User: What surface of the target does the binder cover?

Expert: The target is a DUF2225 domain-containing protein from Methanospirillum, possibly just one domain of it. The binder covers a largely hydrophobic patch of helices bordered by loops and polar residues. All structures and binding effects here are computed, with no experimental measurements behind them.

User: Here is the target: MNNHHPKEVTCAVCGSSSLQDVLLVSNSNSSFNSGFYSVPLARNTLMYQIQECPTCRYCAPDITFADVKIKDIVKSGNYLQIANNGEISALIRRYLQYSYCAEVLEDNKTAFFGYLTASWICDDTNEMRLGKKCREKAIEFMIKCKNNGDYIWNHPGFFELMLADLYRRTAQFEKGSKMIQVGLSKVVEPILKSSLEFTSSRINRWDTLP

And the starting 69-residue minibinder: MTKKELIEKVLDAMYENDEEGAKSALEEAFNSGEFKGSPEMLQQLISAIEDYFNKNIDALFILFEFEEE

Computed backbone of the complex, before any changes:
Amino acid sequence: MNNHHPKEVTCAVCGSSSLQDVLLVSNSNSSFNSGFYSVPLARNTLMYQIQECPTCRYCAPDITFADVKIKDIVKSGNYLQIANNGEISALIRRYLQYSYCAEVLEDNKTAFFGYLTASWICDDTNEMRLGKKCREKAIEFMIKCKNNGDYIWNHPGFFELMLADLYRRTAQFEKGSKMIQVGLSKVVEPILKSSLEFTSSRINRWDTLP
Amino acid sequence: MTKKELIEKVLDAMYENDEEGAKSALEEAFNSGEFKGSPEMLQQLISAIEDYFNKNIDALFILFEFEEE
């Protein structure tokens, strides 16, 4: 089944037209109608959830929308170092470009999910050093979300569970164990409690694997 | 049926270590019309369940973000 098709779009940053390969049916309100930059939908369709303008190199789930600051961001030295990095796959690079835009715009939740998504692709393509760096960035932005009063998931212990697992994946086992203890002190849902216990056991074995 | 009700059924099955039960809860809700969503949405949620059972707890982000929407 072919779940994607080319669509002609006009880049909001530079005005260039290009063909972007998008999902055929994108009636999920979370990813399409809202222009969400925060949550990847499914791992096997990630390549259809990110666009890149071939002229100005702007990357986003929908390049027909852009914050006015993006024009300066995509011309910046830090952005161009990412955009011109030929040593990483195009899919990882596009999510890093997108995440960098979110980072400079101080959109912490979007930056978190962008770097987390890049880390999943790194796992799938055996880019373990880059995946660790992506997870270190995801940790930074996850903590910023909490500190700034940004959206925090409404499931007690979930933030601590996921942060503990990121600490596990980045070999920060003491920090991971601390988050497990905090999560266990507040958890109410059985699946989250069992997930905290499972993640704790992996931390105690120094297991950094997927 | 609400997103919250659907996700609660899925999470209950996942807690019981019942991957096929979690997938069936989604498939039955979408196919019967009890939950109105697209085939692509269904496939994405199924993929999240499969990821969870392949030791990827990041799949819980997908389920909880879906519930919030």
């Amino acid at each position: 089944m072919n779940n994607h098709h080319p669509k002609e779009v006009t880049c909001a940053v530079c005005g260039s037209s290009s063909l972007q390969d998008v999902l055929l049916v994108s009636n999920s309100n979370s990813s399409f109608n809202s222009g969400f930059y925060s949550v990847p939908l499914a791992r096997n369709t990630l390549m259809y959830q990110i666009q890149e303008c071939p002229t100005c190199r702007y990357c986003a789930p929908d390049i027909t929308f852009a914050d006015v600051k993006i024009k300066d961001i995509v011309k910046s030295g830090n952005y161009l170092q990412i955009a011109n990095n030929g040593e990483i796959s195009a899919l990882i690079r596009r999510y890093l470009q997108y995440s960098y835009c979110a980072e400079v715009l101080e959109d912490n939740k979007t930056a978190f999910f962008g770097y987390l998504t890049a880390s999943w692709i790194c796992d799938d393509t055996n880019e373990m050093r880059l995946g660790k760096k992506c997870r270190e960035k995801a940790i930074e932005f996850m903590i910023k979300c909490k500190n700034n009063g940004d959206y925090i998931w409404n499931h007690p212990g979930f933030f601590e569970l996921m942060l503990a697992d990121l600490y596990r994946r980045t070999a920060q086992f003491e920090k991971g164990s601390k988050m497990i203890q905090v999560g266990l002190s507040k958890v109410v849902e059985p699946i989250l409690k069992s997930s905290l216990e499972f993640t704790s056991s992996r931390i105690n074995r120094w297991d950094t694997l997927p | 049926m609400t997103k919250k009700e659907l996700i609660e059924k899925v999470l209950d099955a996942m807690y019981e270590n019942d991957e096929e039960g979690a997938k069936s809860a989604l498939e039955e809700a979408f196919n019967s019309g009890e939950f109105k969503g697209s085939p692509e949405m269904l496939q994405q949620l199924i993929s999240a369940i499969e990821d969870y059972f392949n030791k990827n707890i990041d799949a819980l982000f997908i389920l909880f973000e879906f519930e919030e929407e």

How does it sit?

Expert: Binder helix 4 makes most of the contacts, with Ile57, Phe61 and Phe64 against the target's Met162, Phe158 and their neighbors. Helix 1 meets target Ile191, and helix 3 reaches the loop carrying target Leu41. Mutations are always in the binder, and each trial is compared with the best design so far.

User: What happens in the first trial, Asp51Tyr with Tyr52Leu?

Expert: The predicted effect is negative. In helix 3, Tyr51 rests on target Leu41, but Leu52 loses the old ring's light contact with target Ile191 and Ser195. The pose shifts and binder Tyr15 leaves Ile191, perhaps outweighing the gain.

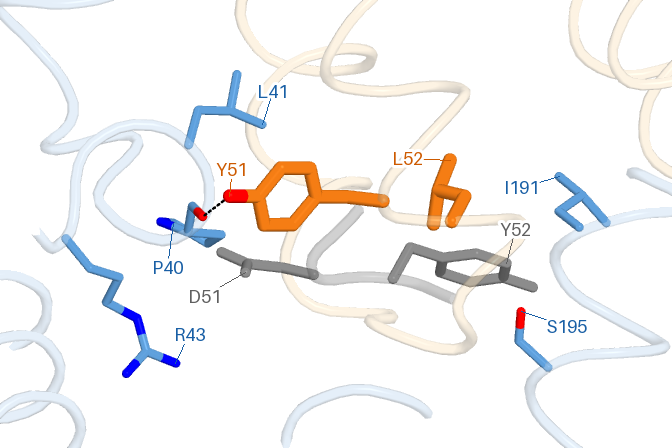
Asp51Tyr and Tyr52Leu near target Leu41, Arg43 and Ile191, with old side chains gray, new ones orange and target residues blue. Only one of the repeated predictions is pictured each time, with dashes for its possible hydrogen bonds; only those that persist from model to model count as bonds in the text.

User: And Asp51Leu with Asn56Lys?

Expert: These are predicted to be neutral. Leu51 only grazes target Arg43, as the aspartate did. Lys56, in the loop before helix 4, reaches target Pro210, probably too peripheral a contact to matter.

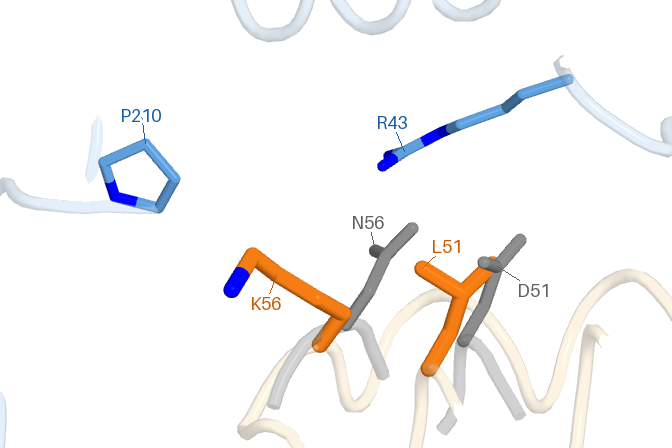
Asn56Lys and Asp51Leu with target Arg43 and Pro210.

User: What about Gln43Trp, Phe64Gln, Glu65Ile and Glu69His?

Expert: They are predicted to impair binding severely. The binder adopts a different pose, with Trp43 in the hydrophobic site that its Phe61 occupied. Gln64 and His69 find no steady partner, and Ile65 cannot keep the glutamate's salt bridge to target Lys109.

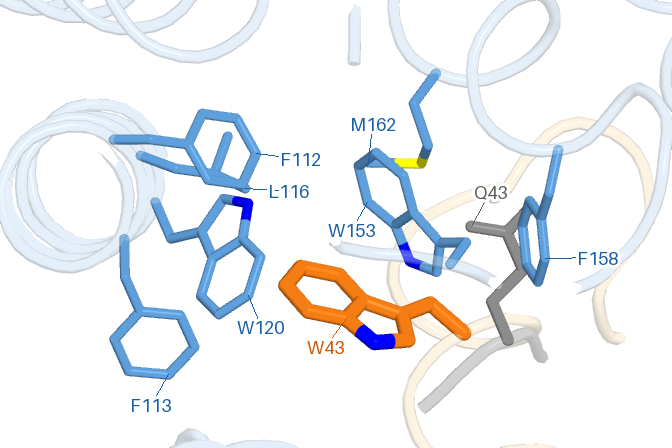
Gln43Trp near target Phe113, Trp153 and Phe158, with the old binder laid onto the new pose.

User: How do Leu11Gln, Asn56Ile, Phe61Leu and Phe64Leu fare?

Expert: The predicted effect is strongly negative. No reliable pose emerges, so the new contacts are unknown. Removing both helix 4 rings that lay against target Phe158 is a plausible cause, though no mutation is isolated.

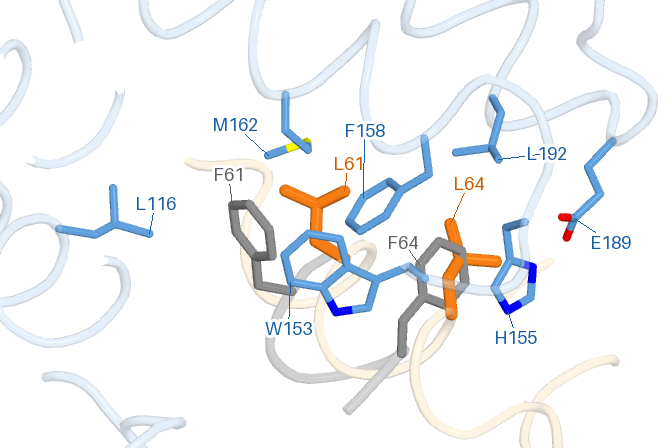
Phe61Leu and Phe64Leu laid onto the earlier pose, near target Trp153, Phe158 and Leu192.

User: Next, Lys55Asn, Asp58Gly, Phe64Ala and Glu65Trp?

Expert: This set is predicted to be highly deleterious. Ala64 keeps target Phe158 but cannot reach His155 or Leu192. Gly58 loses the hydrogen bond to target Trp120 and may loosen the helix. Trp65 trades polar bonds for packing against target Phe32 and Tyr37, apparently too little compensation.

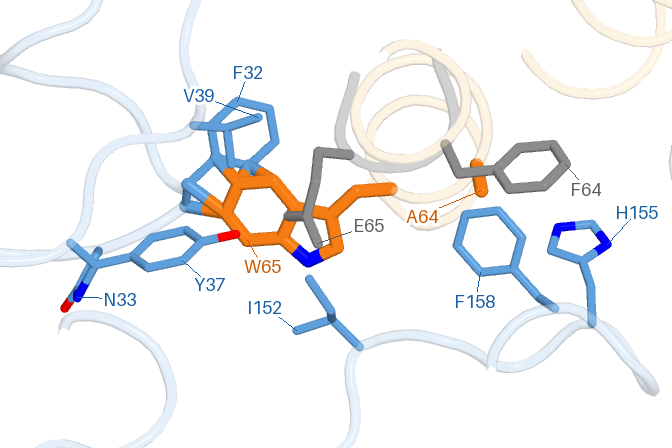
Glu65Trp and Phe64Ala with target Phe32, Tyr37, Val39 and Phe158.

User: What do Leu11Trp and Phe64His do?

Expert: Their predicted effect is neutral. His64 keeps a ring against target Phe158 and hydrogen-bonds to Tyr151. It leaves target His155 and Leu192, which Trp11 now covers from helix 1, so one mutation may offset the other.

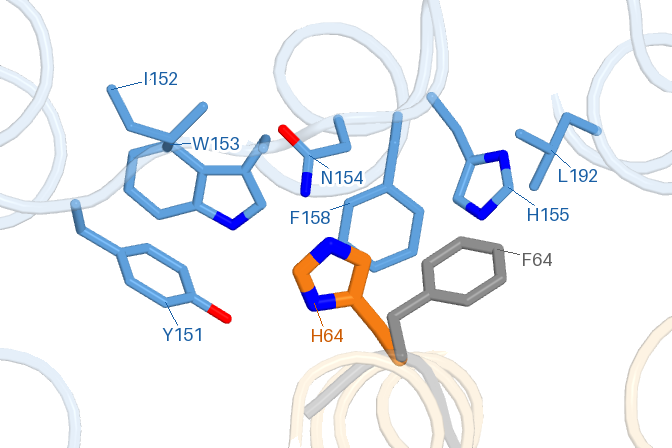
Phe64His with target Tyr151, Trp153 and Phe158.

User: And Glu40Asp, Gln44Leu, Ile57Thr and Glu65Lys?

Expert: Together they are predicted to impair binding greatly. Lys65 puts a positive charge where glutamate paired with target Lys109. Polar Thr57 loses isoleucine's packing on target Leu161 and Met162, and the shorter Asp40 merely brushes target Val25. Leu44 adds target Pro40, but the losses seem to dominate.

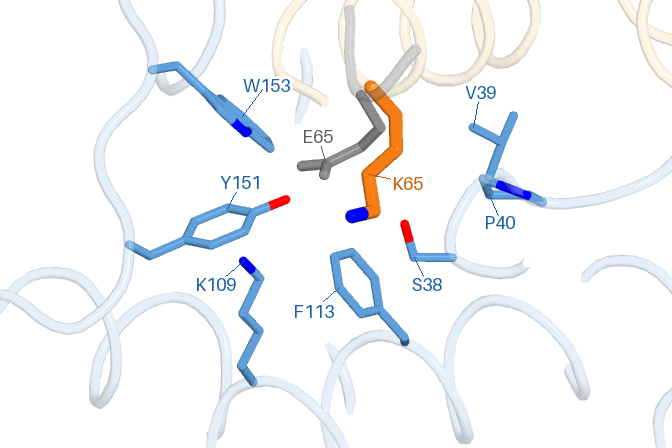
Glu65Lys with target Lys109, Phe113 and Trp153.

User: What about Asp58Met with Glu68Lys?

Expert: The pair is predicted to be neutral. Met58 removes a negative charge beside target Asp165 and adds packing on Met162 and Leu166, while Lys68, near the binder's end, hydrogen-bonds to target Tyr151. Losing the bonds to target Trp120 and Lys109 may cancel those gains.

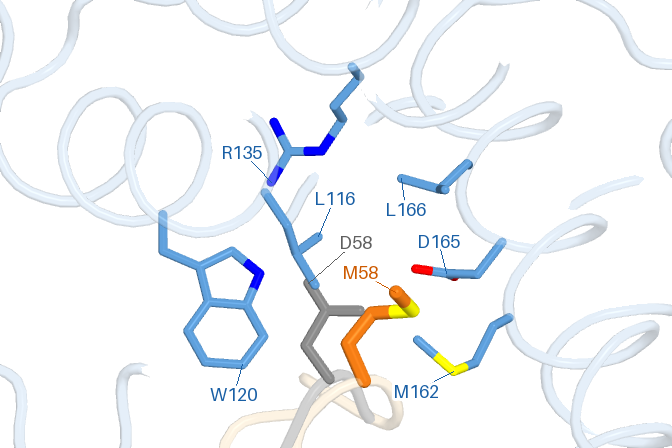
Asp58Met with target Trp120, Met162, Asp165 and Leu166.

User: And Glu40Lys with Asn56Thr?

Expert: The predicted effect is markedly negative. In helix 3, Lys40 loses glutamate's contact with target Val25. Thr56 hydrogen-bonds to target Arg43, while binder Ile57 leaves Met162 and binder Phe61 changes neighbors. These contacts do not readily explain so large a drop.

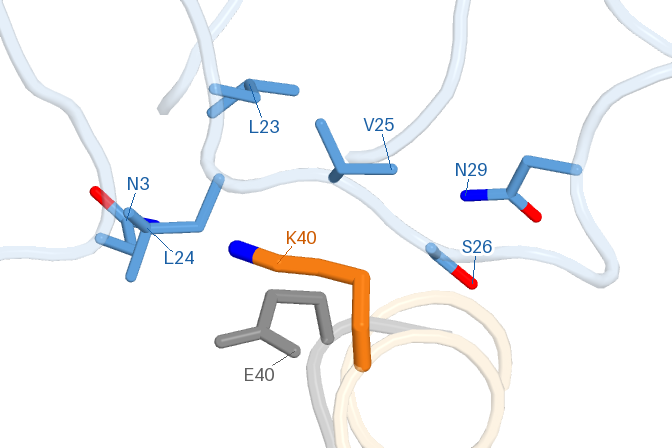
Glu40Lys with target Leu23, Leu24, Val25 and Ser26.

User: How about Lys55Gly and Ile57Val?

Expert: They are predicted to leave binding about unchanged. The loop residue at 55 hardly meets the target either way. Val57 keeps target Asp165 but loses Leu161 and Met162, so a smaller hydrophobic side chain seems tolerated.

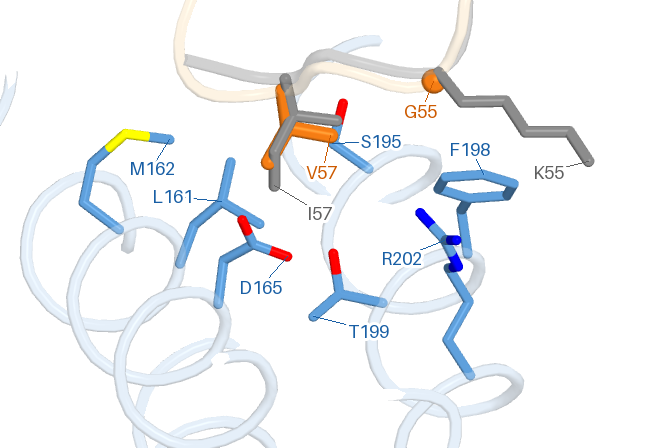
Ile57Val and Lys55Gly with target Leu161, Met162, Asp165 and Phe198.

User: What comes of Lys36Glu with Phe64Tyr?

Expert: The pair is predicted to improve binding and is carried forward. Tyr64 preserves the ring's packing on target His155, Phe158 and Leu192, and its hydroxyl hydrogen-bonds to target Glu189. That is the likelier cause, since Glu36, in a loop, only skims target Asn29. The gain comes despite binder Glu65 losing its salt bridge.

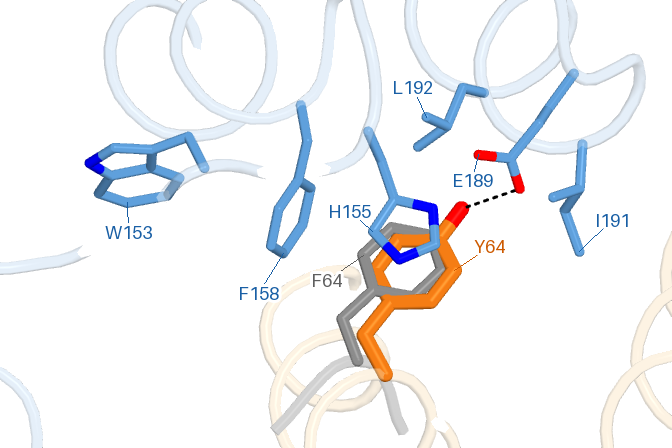
Phe64Tyr with target His155, Phe158, Glu189 and Leu192.

User: And Glu65Leu with Glu69Asn?

Expert: A neutral effect is predicted. Leu65 gives up a hydrogen bond to target Tyr151 but still lies against it and Val39, adding Pro40. Terminal Asn69 makes only glancing contacts. Position 65 apparently can do without a charge here.

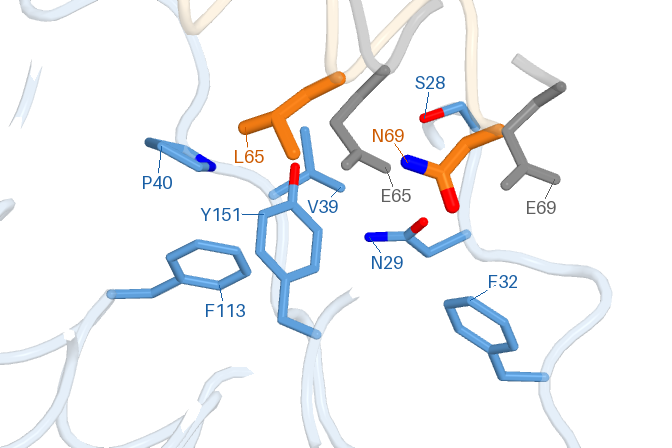
Glu65Leu and Glu69Asn with target Phe32, Val39, Pro40 and Tyr151.

User: What about Ile57Val with Phe66Trp?

Expert: These are predicted to be beneficial, and both are kept. Val57 holds the isoleucine's target partners, Leu161, Met162 and Asp165, while Trp66 in helix 4 has no steady target contact. Binder Ile62 gains target Leu41, but the contacts leave the improvement largely unexplained.

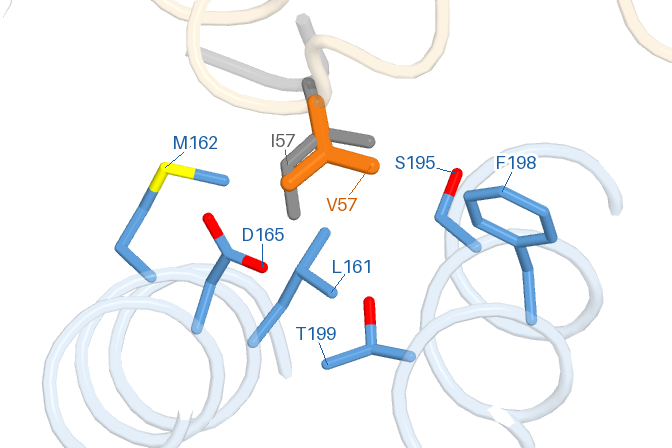
Ile57Val with target Leu161, Met162 and Asp165.

User: And Leu11Ala with Ala13Leu?

Expert: The predicted effect is neutral. In helix 1, Ala11 brushes target Ile191 much as leucine did, and position 13 stays clear of the target, so little seems to be at stake.

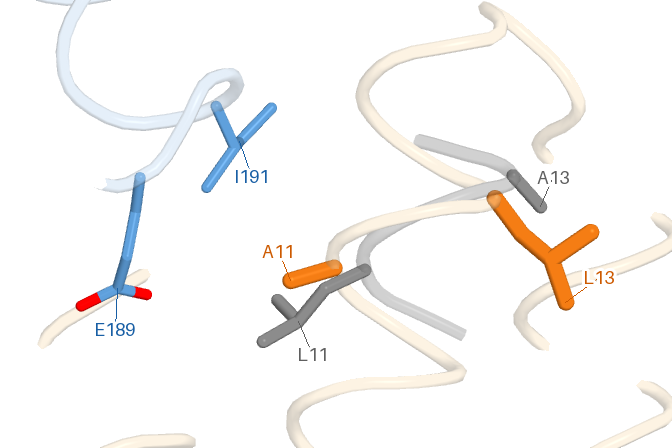
Leu11Ala and Ala13Leu with target Glu189 and Ile191.

User: How do Met41Glu and Gln44Ser fare?

Expert: They too are predicted to be neutral. Glu41 reaches target Phe32, where methionine had no steady partner. The shorter Ser44 keeps target Leu41 but loses Ala42, which binder Ser47 picks up, suggesting an even trade along helix 3.

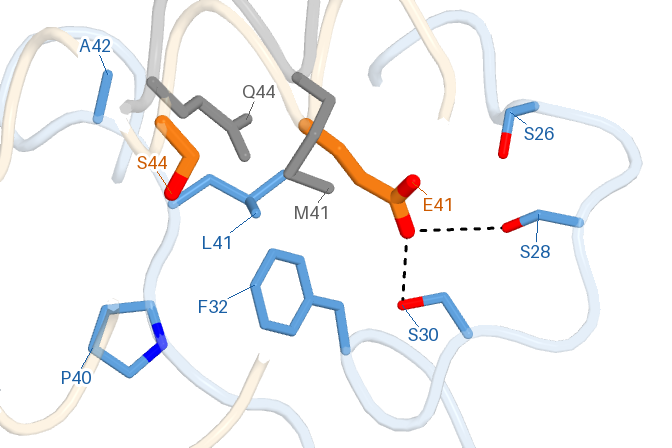
Gln44Ser and Met41Glu with target Phe32, Leu41 and Ala42.

User: What happens with Tyr15His and Tyr64Phe?

Expert: This pair is predicted to impair binding. His15 retains target Pro190 and Ile191 and gains a hydrogen bond to Ser194. Phe64 keeps the ring's packing but loses the bond to target Glu189, which points to the missing hydroxyl without isolating it.

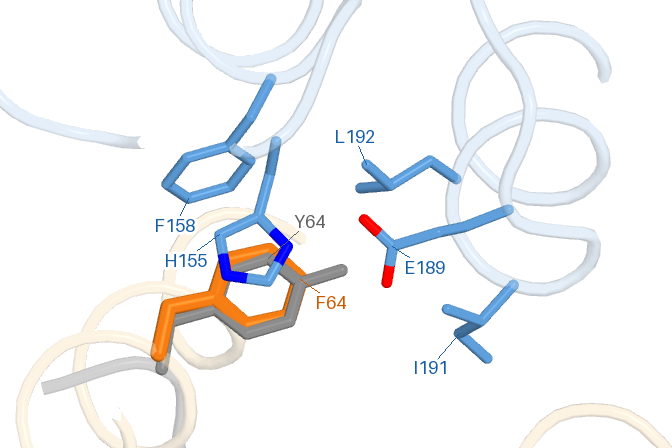
Tyr64Phe with target His155, Phe158, Glu189 and Leu192.

User: And Tyr15His, Met41Glu, Asp58Ala and Phe61Val?

Expert: The predicted effect is positive, and all four are carried forward. His15 again bonds to target Ser194, and Glu41 bonds to the backbone of target Ser31. Ala58 gives up the bond to target Trp120 but touches Met162 and removes a likely repulsion with Asp165. Val61 loses target Phe112 and Leu116 yet still fits against Phe113, Trp153, Phe158 and Met162. Binder Asp51 also gains a salt bridge to target Arg43. No single mutation can take the credit.

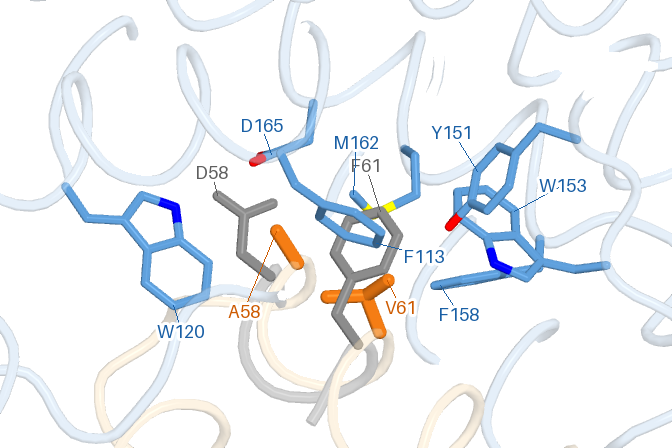
Phe61Val and Asp58Ala with target Phe113, Trp153, Phe158, Met162 and Asp165.

User: Which design is best overall?

Expert: The one from that last trial: MTKKELIEKVLDAMHENDEEGAKSALEEAFNSGEFEGSPEELQQLISAIEDYFNKNVAALVILYEWEEE

It carries Tyr15His, Lys36Glu, Met41Glu, Ile57Val, Asp58Ala, Phe61Val, Phe64Tyr and Phe66Trp. Its modelled interface is confident, and it is predicted to bind far better than the start.

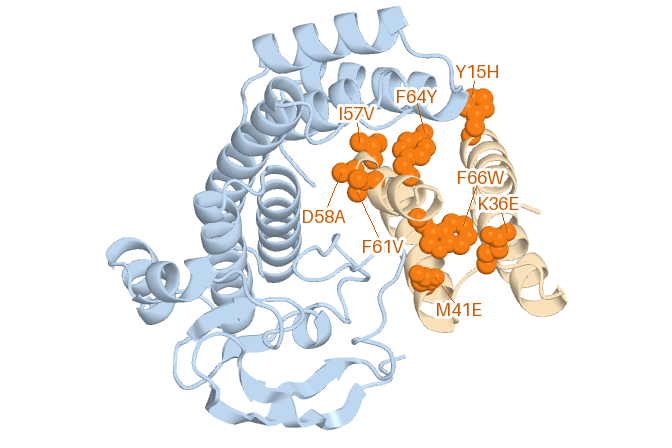
The final complex, with the target pale blue, the binder pale orange and side chains that differ from the start as orange spheres.

User: So what does this target want from a binder?

Expert: The predictions favor a hydrophobic face on helix 4, with binder positions 57, 60 and 61 covering the region around target Phe158, Leu161 and Met162. Valine suffices at 57 and 61. Position 64 favors a ring, preferably tyrosine reaching target Glu189. At 58, uncharged alanine or methionine is accommodated beside target Asp165.

Around that core, the best design uses binder His15 at target Ser194, Glu41 at Ser31, Asp51 at Arg43 and Glu65 at Lys109, although leucine is tolerated at 65.

The predictions argue against losing the ring at 64, replacing Glu40, or using threonine at 57, glycine at 58 or lysine at 65. Each came with other mutations, so these cautions are inferences.